# Mutating a nanobody against a GntR family transcriptional regulator

The target was a GntR family transcriptional regulator from Actinomycetes, and the sequence used may represent a single domain of it. The binder was a 115-residue nanobody (VHH).

Target sequence: MIEEGRPLFLQIAESVEDSIIDGSLAEEAQAPSTNELAAFYRINPATAAKGVNMLVDKGVIHKRRGIGMFVSPGARDLLLAERRTVFADRFVEPLLDEARKLGLGADDLGQLIRERMTASHTDTEGPAR

Starting nanobody: EVQLVESGGGLVQTGDSLRLSCAASGSDTSNAIMAWFRQAPGKQRELVARVTSSGSTDYADFAKVRFTISRDTAKQTVYLQMSSLRPEDTAVYYCAVLIGMKLYWGQGTQVTVSS

Folding the sequences together gives this model.
Amino acid sequence: MIEEGRPLFLQIAESVEDSIIDGSLAEEAQAPSTNELAAFYRINPATAAKGVNMLVDKGVIHKRRGIGMFVSPGARDLLLAERRTVFADRFVEPLLDEARKLGLGADDLGQLIRERMTASHTDTEGPAR
Amino acid sequence: EVQLVESGGGLVQTGDSLRLSCAASGSDTSNAIMAWFRQAPGKQRELVARVTSSGSTDYADFAKVRFTISRDTAKQTVYLQMSSLRPEDTAVYYCAVLIGMKLYWGQGTQVTVSS
Repeated sequence: MIEEGRPLFLQIAESVEDSIIDGSLAEEAQAPSTNELAAFYRINPATAAKGVNMLVDKGVIHKRRGIGMFVSPGARDLLLAERRTVFADRFVEPLLDEARKLGLGADDLGQLIRERMTASHTDTEGPAR
Repeated sequence: EVQLVESGGGLVQTGDSLRLSCAASGSDTSNAIMAWFRQAPGKQRELVARVTSSGSTDYADFAKVRFTISRDTAKQTVYLQMSSLRPEDTAVYYCAVLIGMKLYWGQGTQVTVSS
């Protein structure tokens, strides 16, 4: 669960986001409080609060006064959009940089991707375009 | 979806012992952290004890001498053995289970310790 070398507050925030993305923490459901997170993971409450506050600032969770923190409507779509953007920056951009060095164009990359995806499946895949 | 059902609460006298049980159903809890919390009237809910999937335990200061948490993985059940109960232990006791970052709570069971 907790990895060394990464800030704990980021790991807390990402874990909550993952639960929202995979559906185990539904939109409108009550999210864990900072005190609950601190108790279960034996971490400093301030560290848990920092992670939770990032999610509040992003609009992923919101406070209902006197009740607690809740997953905001649309949070899953917002997180998916963000993850797709981070996916492009972290994985696609380096792929494109290396492809340029090797002289591979979009059609070449597309073929490589389709071949790698097909090689591990038993299902019929649609024709490449 | 995990469902948690607590049992074992009740009215007891100072010095008595009481064993709380919490059965989890609906999902595999073998990798969960399981815990007991309590909430006295007008107070915030506080951790009593927790136990990890590896069996490691941790206790609040007030509980570490008098209370023992344990789990039965096969039955997906967590227990709290409470000894030498005092009026200050009067509270609703809640079972809680954390799987990943999804936190599940039981309905709570009342423990009342009279003088």

The site was largely helical. Target residues I12, S15, V16 and S19 formed one helical stretch, and E36, L37, A39, F40 and Y41 another, while loops supplied S24, L25, Q30, P32 and R42. Numbering runs sequentially along each chain and follows no antibody scheme.

Nothing here was measured: every structure and every effect is a prediction. Each candidate was made from, and compared with, the working design, meaning the best design up to that point.

## 1. R50Y

With R50Y in CDR2, the nanobody ranked worse than the starting design. Binder R50 had rested against target F40 and R42. Arginine has a long, flexible stem and a flat charged tip, whereas tyrosine holds a rigid ring closer to the backbone, so it may have fitted this spot less well. That is only an inference, because the mutant could not be placed reliably on the target. R50 stayed.

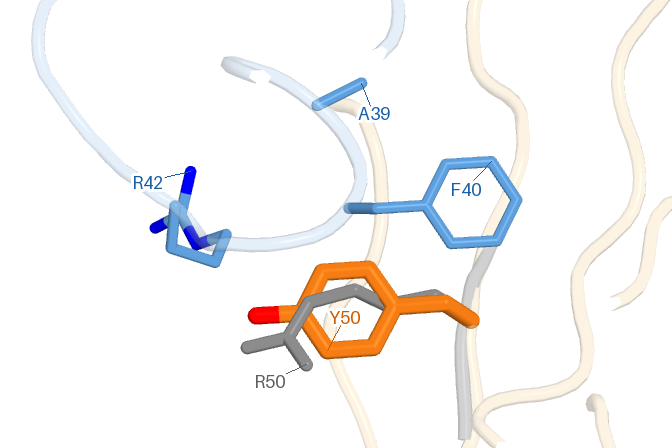
R50Y laid onto the earlier design's pose near target A39, F40 and R42, with the old side chain in gray, the new one in orange and target residues in blue. Only one of the repeated predictions is pictured each time, with dashes for its possible hydrogen bonds; the description keeps to bonds found in a majority of the models.

## 2. A96Y and L103S

The CDR3 pair A96Y and L103S was predicted to be damaging. Binder A96 had sat against target F40, and binder L103 had touched that same ring along with P32 and E36. No dependable complex emerged for the candidate. Tyrosine could have crowded a space that suited alanine, and serine could have removed useful nonpolar surface, but the two effects cannot be separated. Neither mutation was kept.

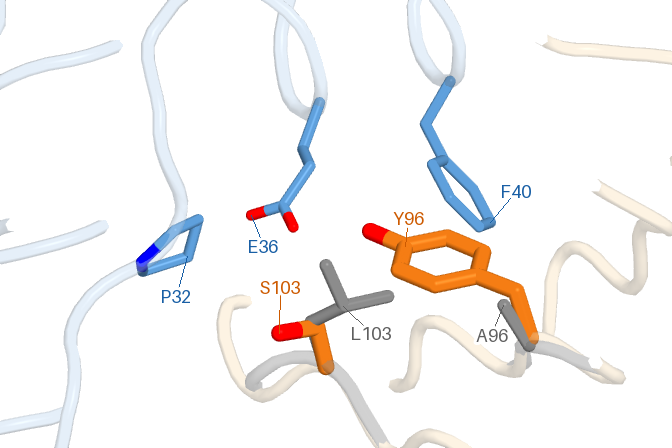
A96Y and L103S superimposed on the earlier pose, with target P32, E36 and F40.

## 3. M101L and L103D

Combining M101L with L103D, both in CDR3, weakened the modelled interaction. Binder M101 had spanned the two helical stretches, reaching target S15, V16 and S19 on one side and L37 and Y41 on the other. Leucine shortened that side chain, while aspartate at 103 would have brought a negative charge close to target E36 and F40. Either could have hurt, and the candidate's position was too uncertain to tell. The starting design remained the working design.

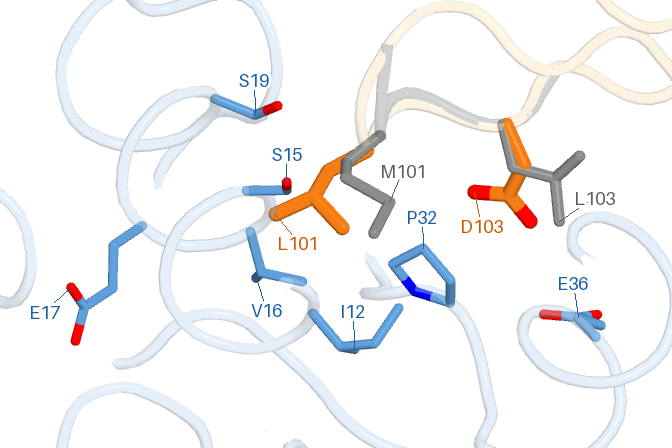
M101L and L103D overlaid on the earlier pose, among target residues including S15, V16, S19, P32 and E36.

## 4. M101L

On its own, M101L ranked worse and was dropped. The previous loss therefore need not have come from aspartate alone. Leucine is hydrophobic and close to methionine in size, but it is branched and has less reach. A slender, flexible chain may have been needed to fit between target V16, L37 and Y41, although the leucine's own contacts could not be established.

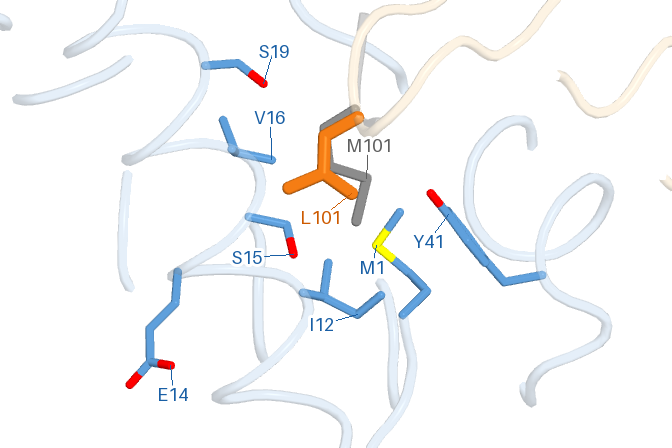
M101L placed on the earlier pose, with target I12, S15, V16, S19 and Y41 among its neighbours.

## 5. D58W

The CDR2 mutation D58W ranked far better and was carried into the working design. Binder D58 had lain against target R42 and formed a salt bridge with it. W58 gave up the charge pairing but stayed in contact with the same arginine.

An indole ring offers a broad surface to arginine's stem and can interact favorably with its charged end. An exposed salt bridge, meanwhile, often contributes little because water competes for both partners. This could explain the gain, though the contacts alone do not account for its size.

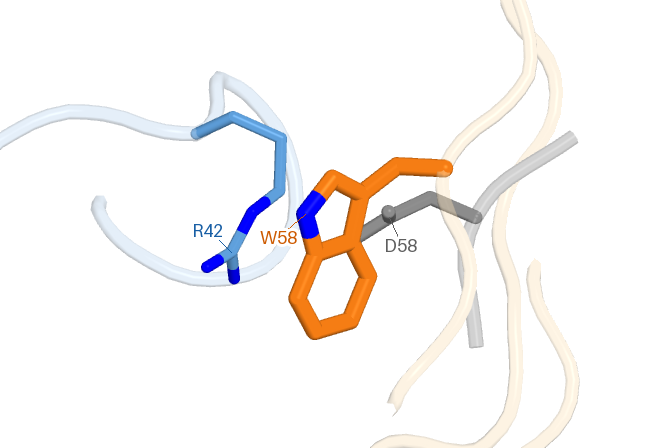
D58W beside target R42.

## 6. M101F

Introducing M101F made the modelled interaction much weaker than that of the new working design. Binder M101 had still been lodged among target S15, V16, S19, L37 and Y41, and with phenylalanine there was no trustworthy arrangement of the two proteins. The ring preserved hydrophobicity but added width and rigidity. Taken with the leucine result, this suggested that shape mattered here, and methionine was retained.

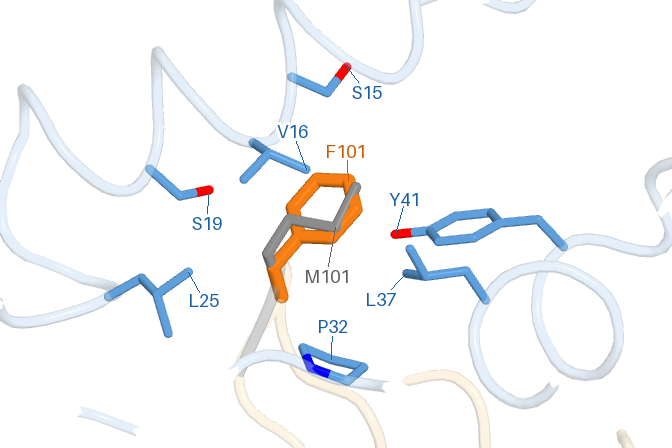
M101F with target S15, V16, S19, L25, P32, L37 and Y41.

## 7. R50K and V97T

This candidate carried R50K in CDR2 and V97T in CDR3, and it ranked far worse. In the working design, binder R50 donated a hydrogen bond to the backbone of target F40 and lay alongside R42, while binder V97 only grazed F40.

Lysine keeps the charge but lacks arginine's reach and planar array of hydrogen-bond donors. Threonine adds polarity and might have disturbed the base of CDR3. With no reliable pose and neither mutation tested alone, the cause stayed open. Both were discarded.

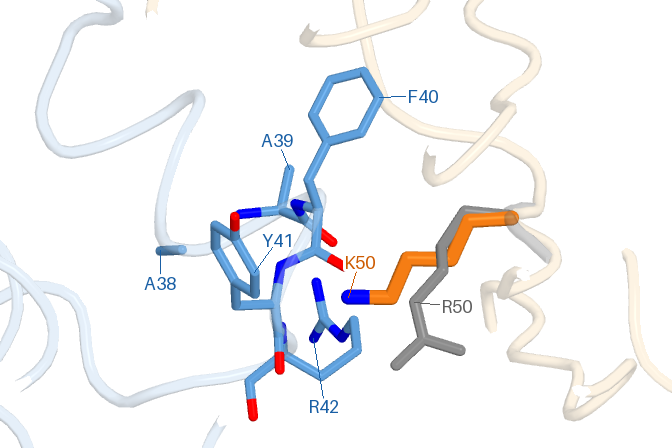
R50K laid onto the earlier pose next to target A38, A39, F40, Y41 and R42.

## 8. M101T

M101T was predicted to be severely damaging and was not kept. Threonine is short, polar and branched right next to the backbone, so it probably could not stretch from target V16 and S19 across to L37 and Y41 as methionine had. The prediction did not settle on a binding position that could confirm this.

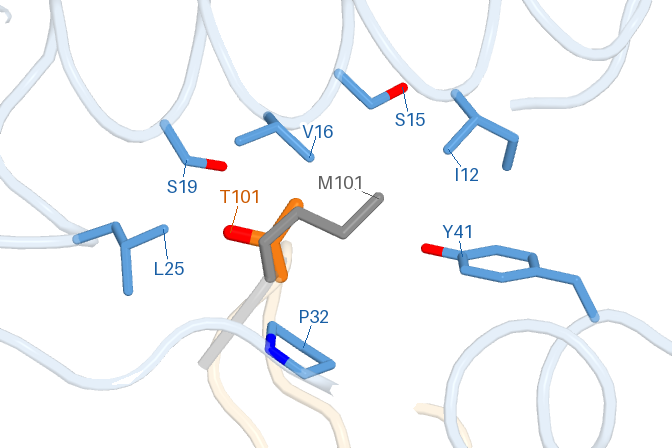
M101T superimposed on the earlier pose, near target I12, S15, V16, S19 and Y41.

## 9. M101W

The candidate with M101W ranked far below the working design, which went on unchanged. Tryptophan had ample nonpolar surface to offer target V16, L37 and Y41, yet no credible complex resulted. Smaller, similarly sized and larger replacements had now all lost to methionine. The simplest reading is that its unbranched, adaptable chain suited this space.

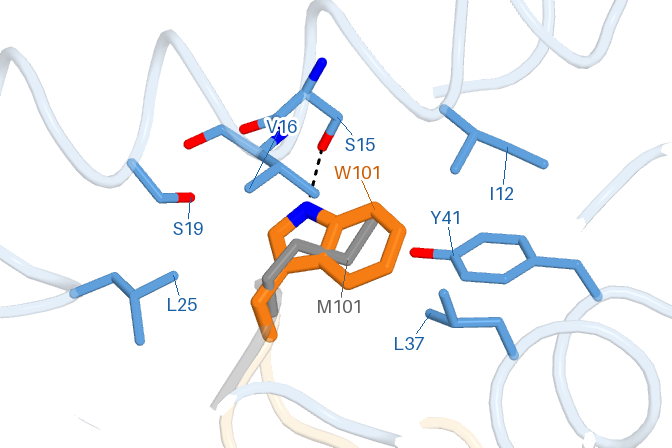
M101W surrounded by target I12, S15, V16, S19, L25, L37 and Y41.

## 10. L98F

With L98F in CDR3, the modelled interaction became much weaker. Binder L98 had nestled against the neighbouring rings of target F40 and Y41. Aromatic rings can pack well together, but only with enough room and a suitable angle, and phenylalanine may have lacked these. Its placement was too doubtful to interpret, and L98 was kept.

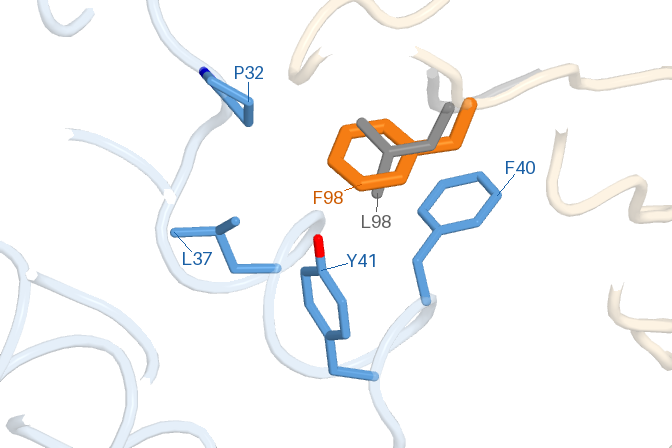
L98F near target P32, L37, F40 and Y41.

## 11. L103F

L103F ranked far worse and was set aside. In the working design, binder L103 lay against target E36 and F40. The larger, flatter phenylalanine might have kept CDR3 from settling against that helix, though the mutant gave no firm structure in which to check for crowding.

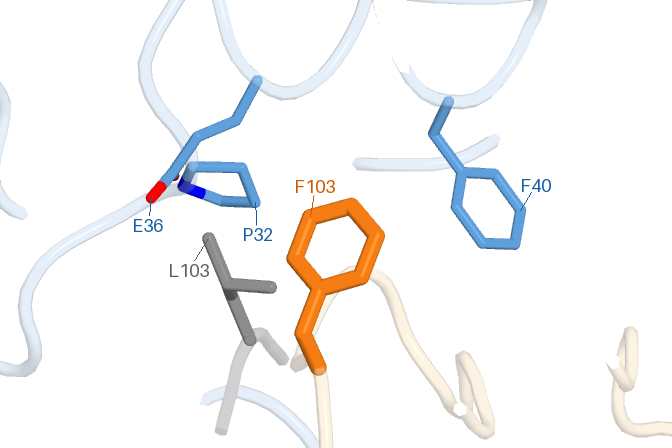
L103F alongside target P32, E36 and F40.

## 12. I33F and L98Y

Together, I33F in CDR1 and L98Y in CDR3 were predicted to be highly damaging. Binder I33 and L98 had both contacted target F40 and Y41, so the mutations added bulk to the same patch from different loops. Overcrowding would agree with the L98F result, but the new contacts were unresolved and the effect of I33F alone is unknown. Neither went forward.

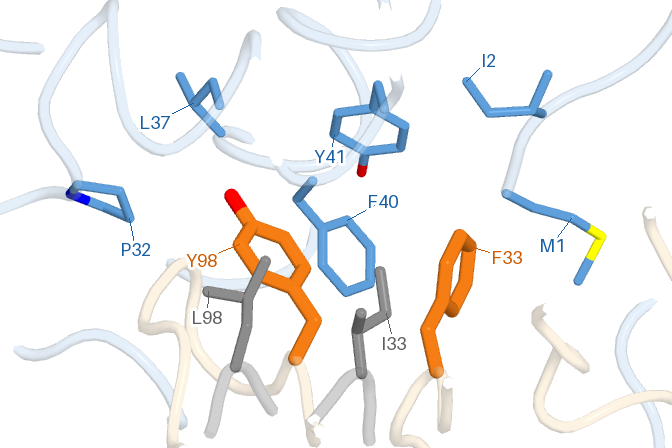
I33F and L98Y with target residues including P32, L37, F40 and Y41.

## 13. L98V

The mutation L98V sharply weakened the modelled interaction, so leucine stayed. Valine is one carbon shorter and branches earlier, and it may have fallen short of target F40 and Y41. Again the pose was uncertain. Since phenylalanine had also lost here, the position seemed to need a close match in size and shape as well as hydrophobicity.

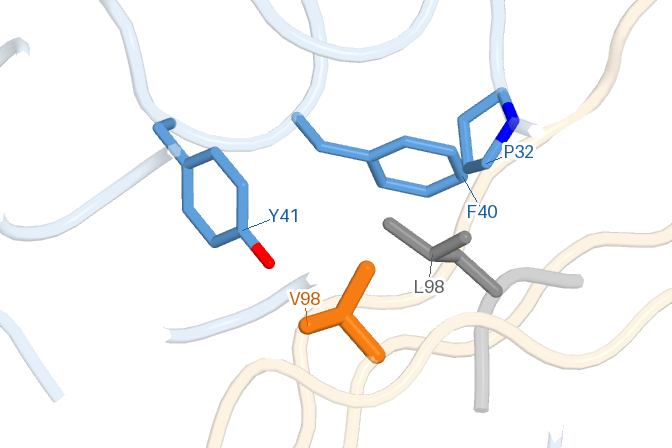
L98V facing target P32, F40 and Y41.

## 14. G100K

G100K in CDR3 was predicted to be advantageous and joined the working design. Binder G100 had made only glancing contact with target S19 and Y41. K100 formed a hydrogen bond from its backbone to target S19, leaned on S24 and made a salt bridge with D22.

Lysine apparently extended the interface onto a polar rim that glycine, having no side chain, could not reach. The backbone hydrogen bond suggests that a small adjustment of the loop also contributed.

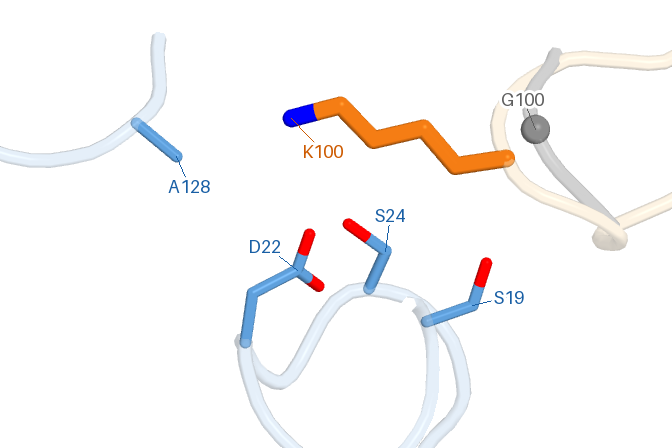
G100K with target S19, D22 and S24.

## 15. K102R and L103V

The CDR3 mutations K102R and L103V together ranked better, and both were adopted. Binder K102 had only brushed target S24, whereas R102 rested on L25. V103 kept the leucine's contacts with target E36 and F40 and also reached P32.

Elsewhere, binder M101 gained contact with target P32, and framework W105 formed a hydrogen bond to target E36. Binder F37 lost contact with target F40, and the salt bridge from K100 to target D22 disappeared, so that bridge was evidently dispensable here. A compact residue at 103 that was still nonpolar may have let the loop reseat, but neither mutation can be credited separately.

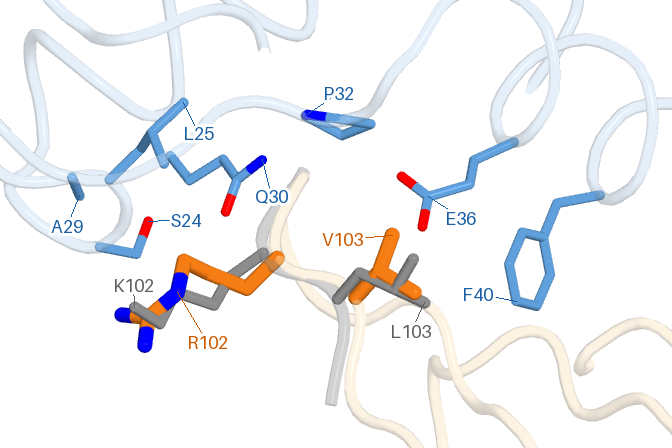
K102R and L103V among target S24, L25, P32, E36 and F40.

## The resulting design

The best design overall carried D58W, G100K, K102R and L103V. It ranked far better than the starting nanobody, and its interface was predicted with moderate confidence.

Final nanobody: EVQLVESGGGLVQTGDSLRLSCAASGSDTSNAIMAWFRQAPGKQRELVARVTSSGSTWYADFAKVRFTISRDTAKQTVYLQMSSLRPEDTAVYYCAVLIKMRVYWGQGTQVTVSS

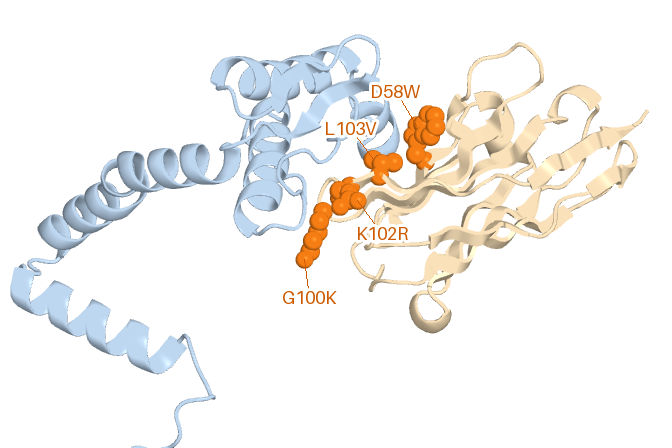
The whole final complex, with the target in pale blue, the binder in pale orange and the side chains that differ from the start as orange spheres.

## What the predictions favor for this target

The predictions favor surrounding target F40 and Y41 with small or medium aliphatic side chains, supplied here by binder I33, A35, L98 and V103. Leucine was preferred at 98, and leucine or valine suited 103. Between the target's helical stretches, they favor the long, unbranched binder M101, which outranked leucine, threonine, phenylalanine and tryptophan.

At target R42, the preferred arrangement was tryptophan at binder 58, with binder R50 retained and hydrogen bonding to the F40 backbone. Framework F37 and L47 covered target A39, while W105 engaged target E36. Along the rim at target S19, S24 and L25, long basic side chains were accommodated at binder 100 and 102, with direct evidence of a predicted gain for K100.

The changes to avoid are replacing M101, shrinking L98 and putting aromatic rings at 98 or 103. Candidates with rings at 33 or 96, polar residues at 103 or lysine at 50 also ranked worse, although those mutations were only tested in pairs. Overall, the predictions favor preserving the close nonpolar fit at the centre and adding contact around its edges.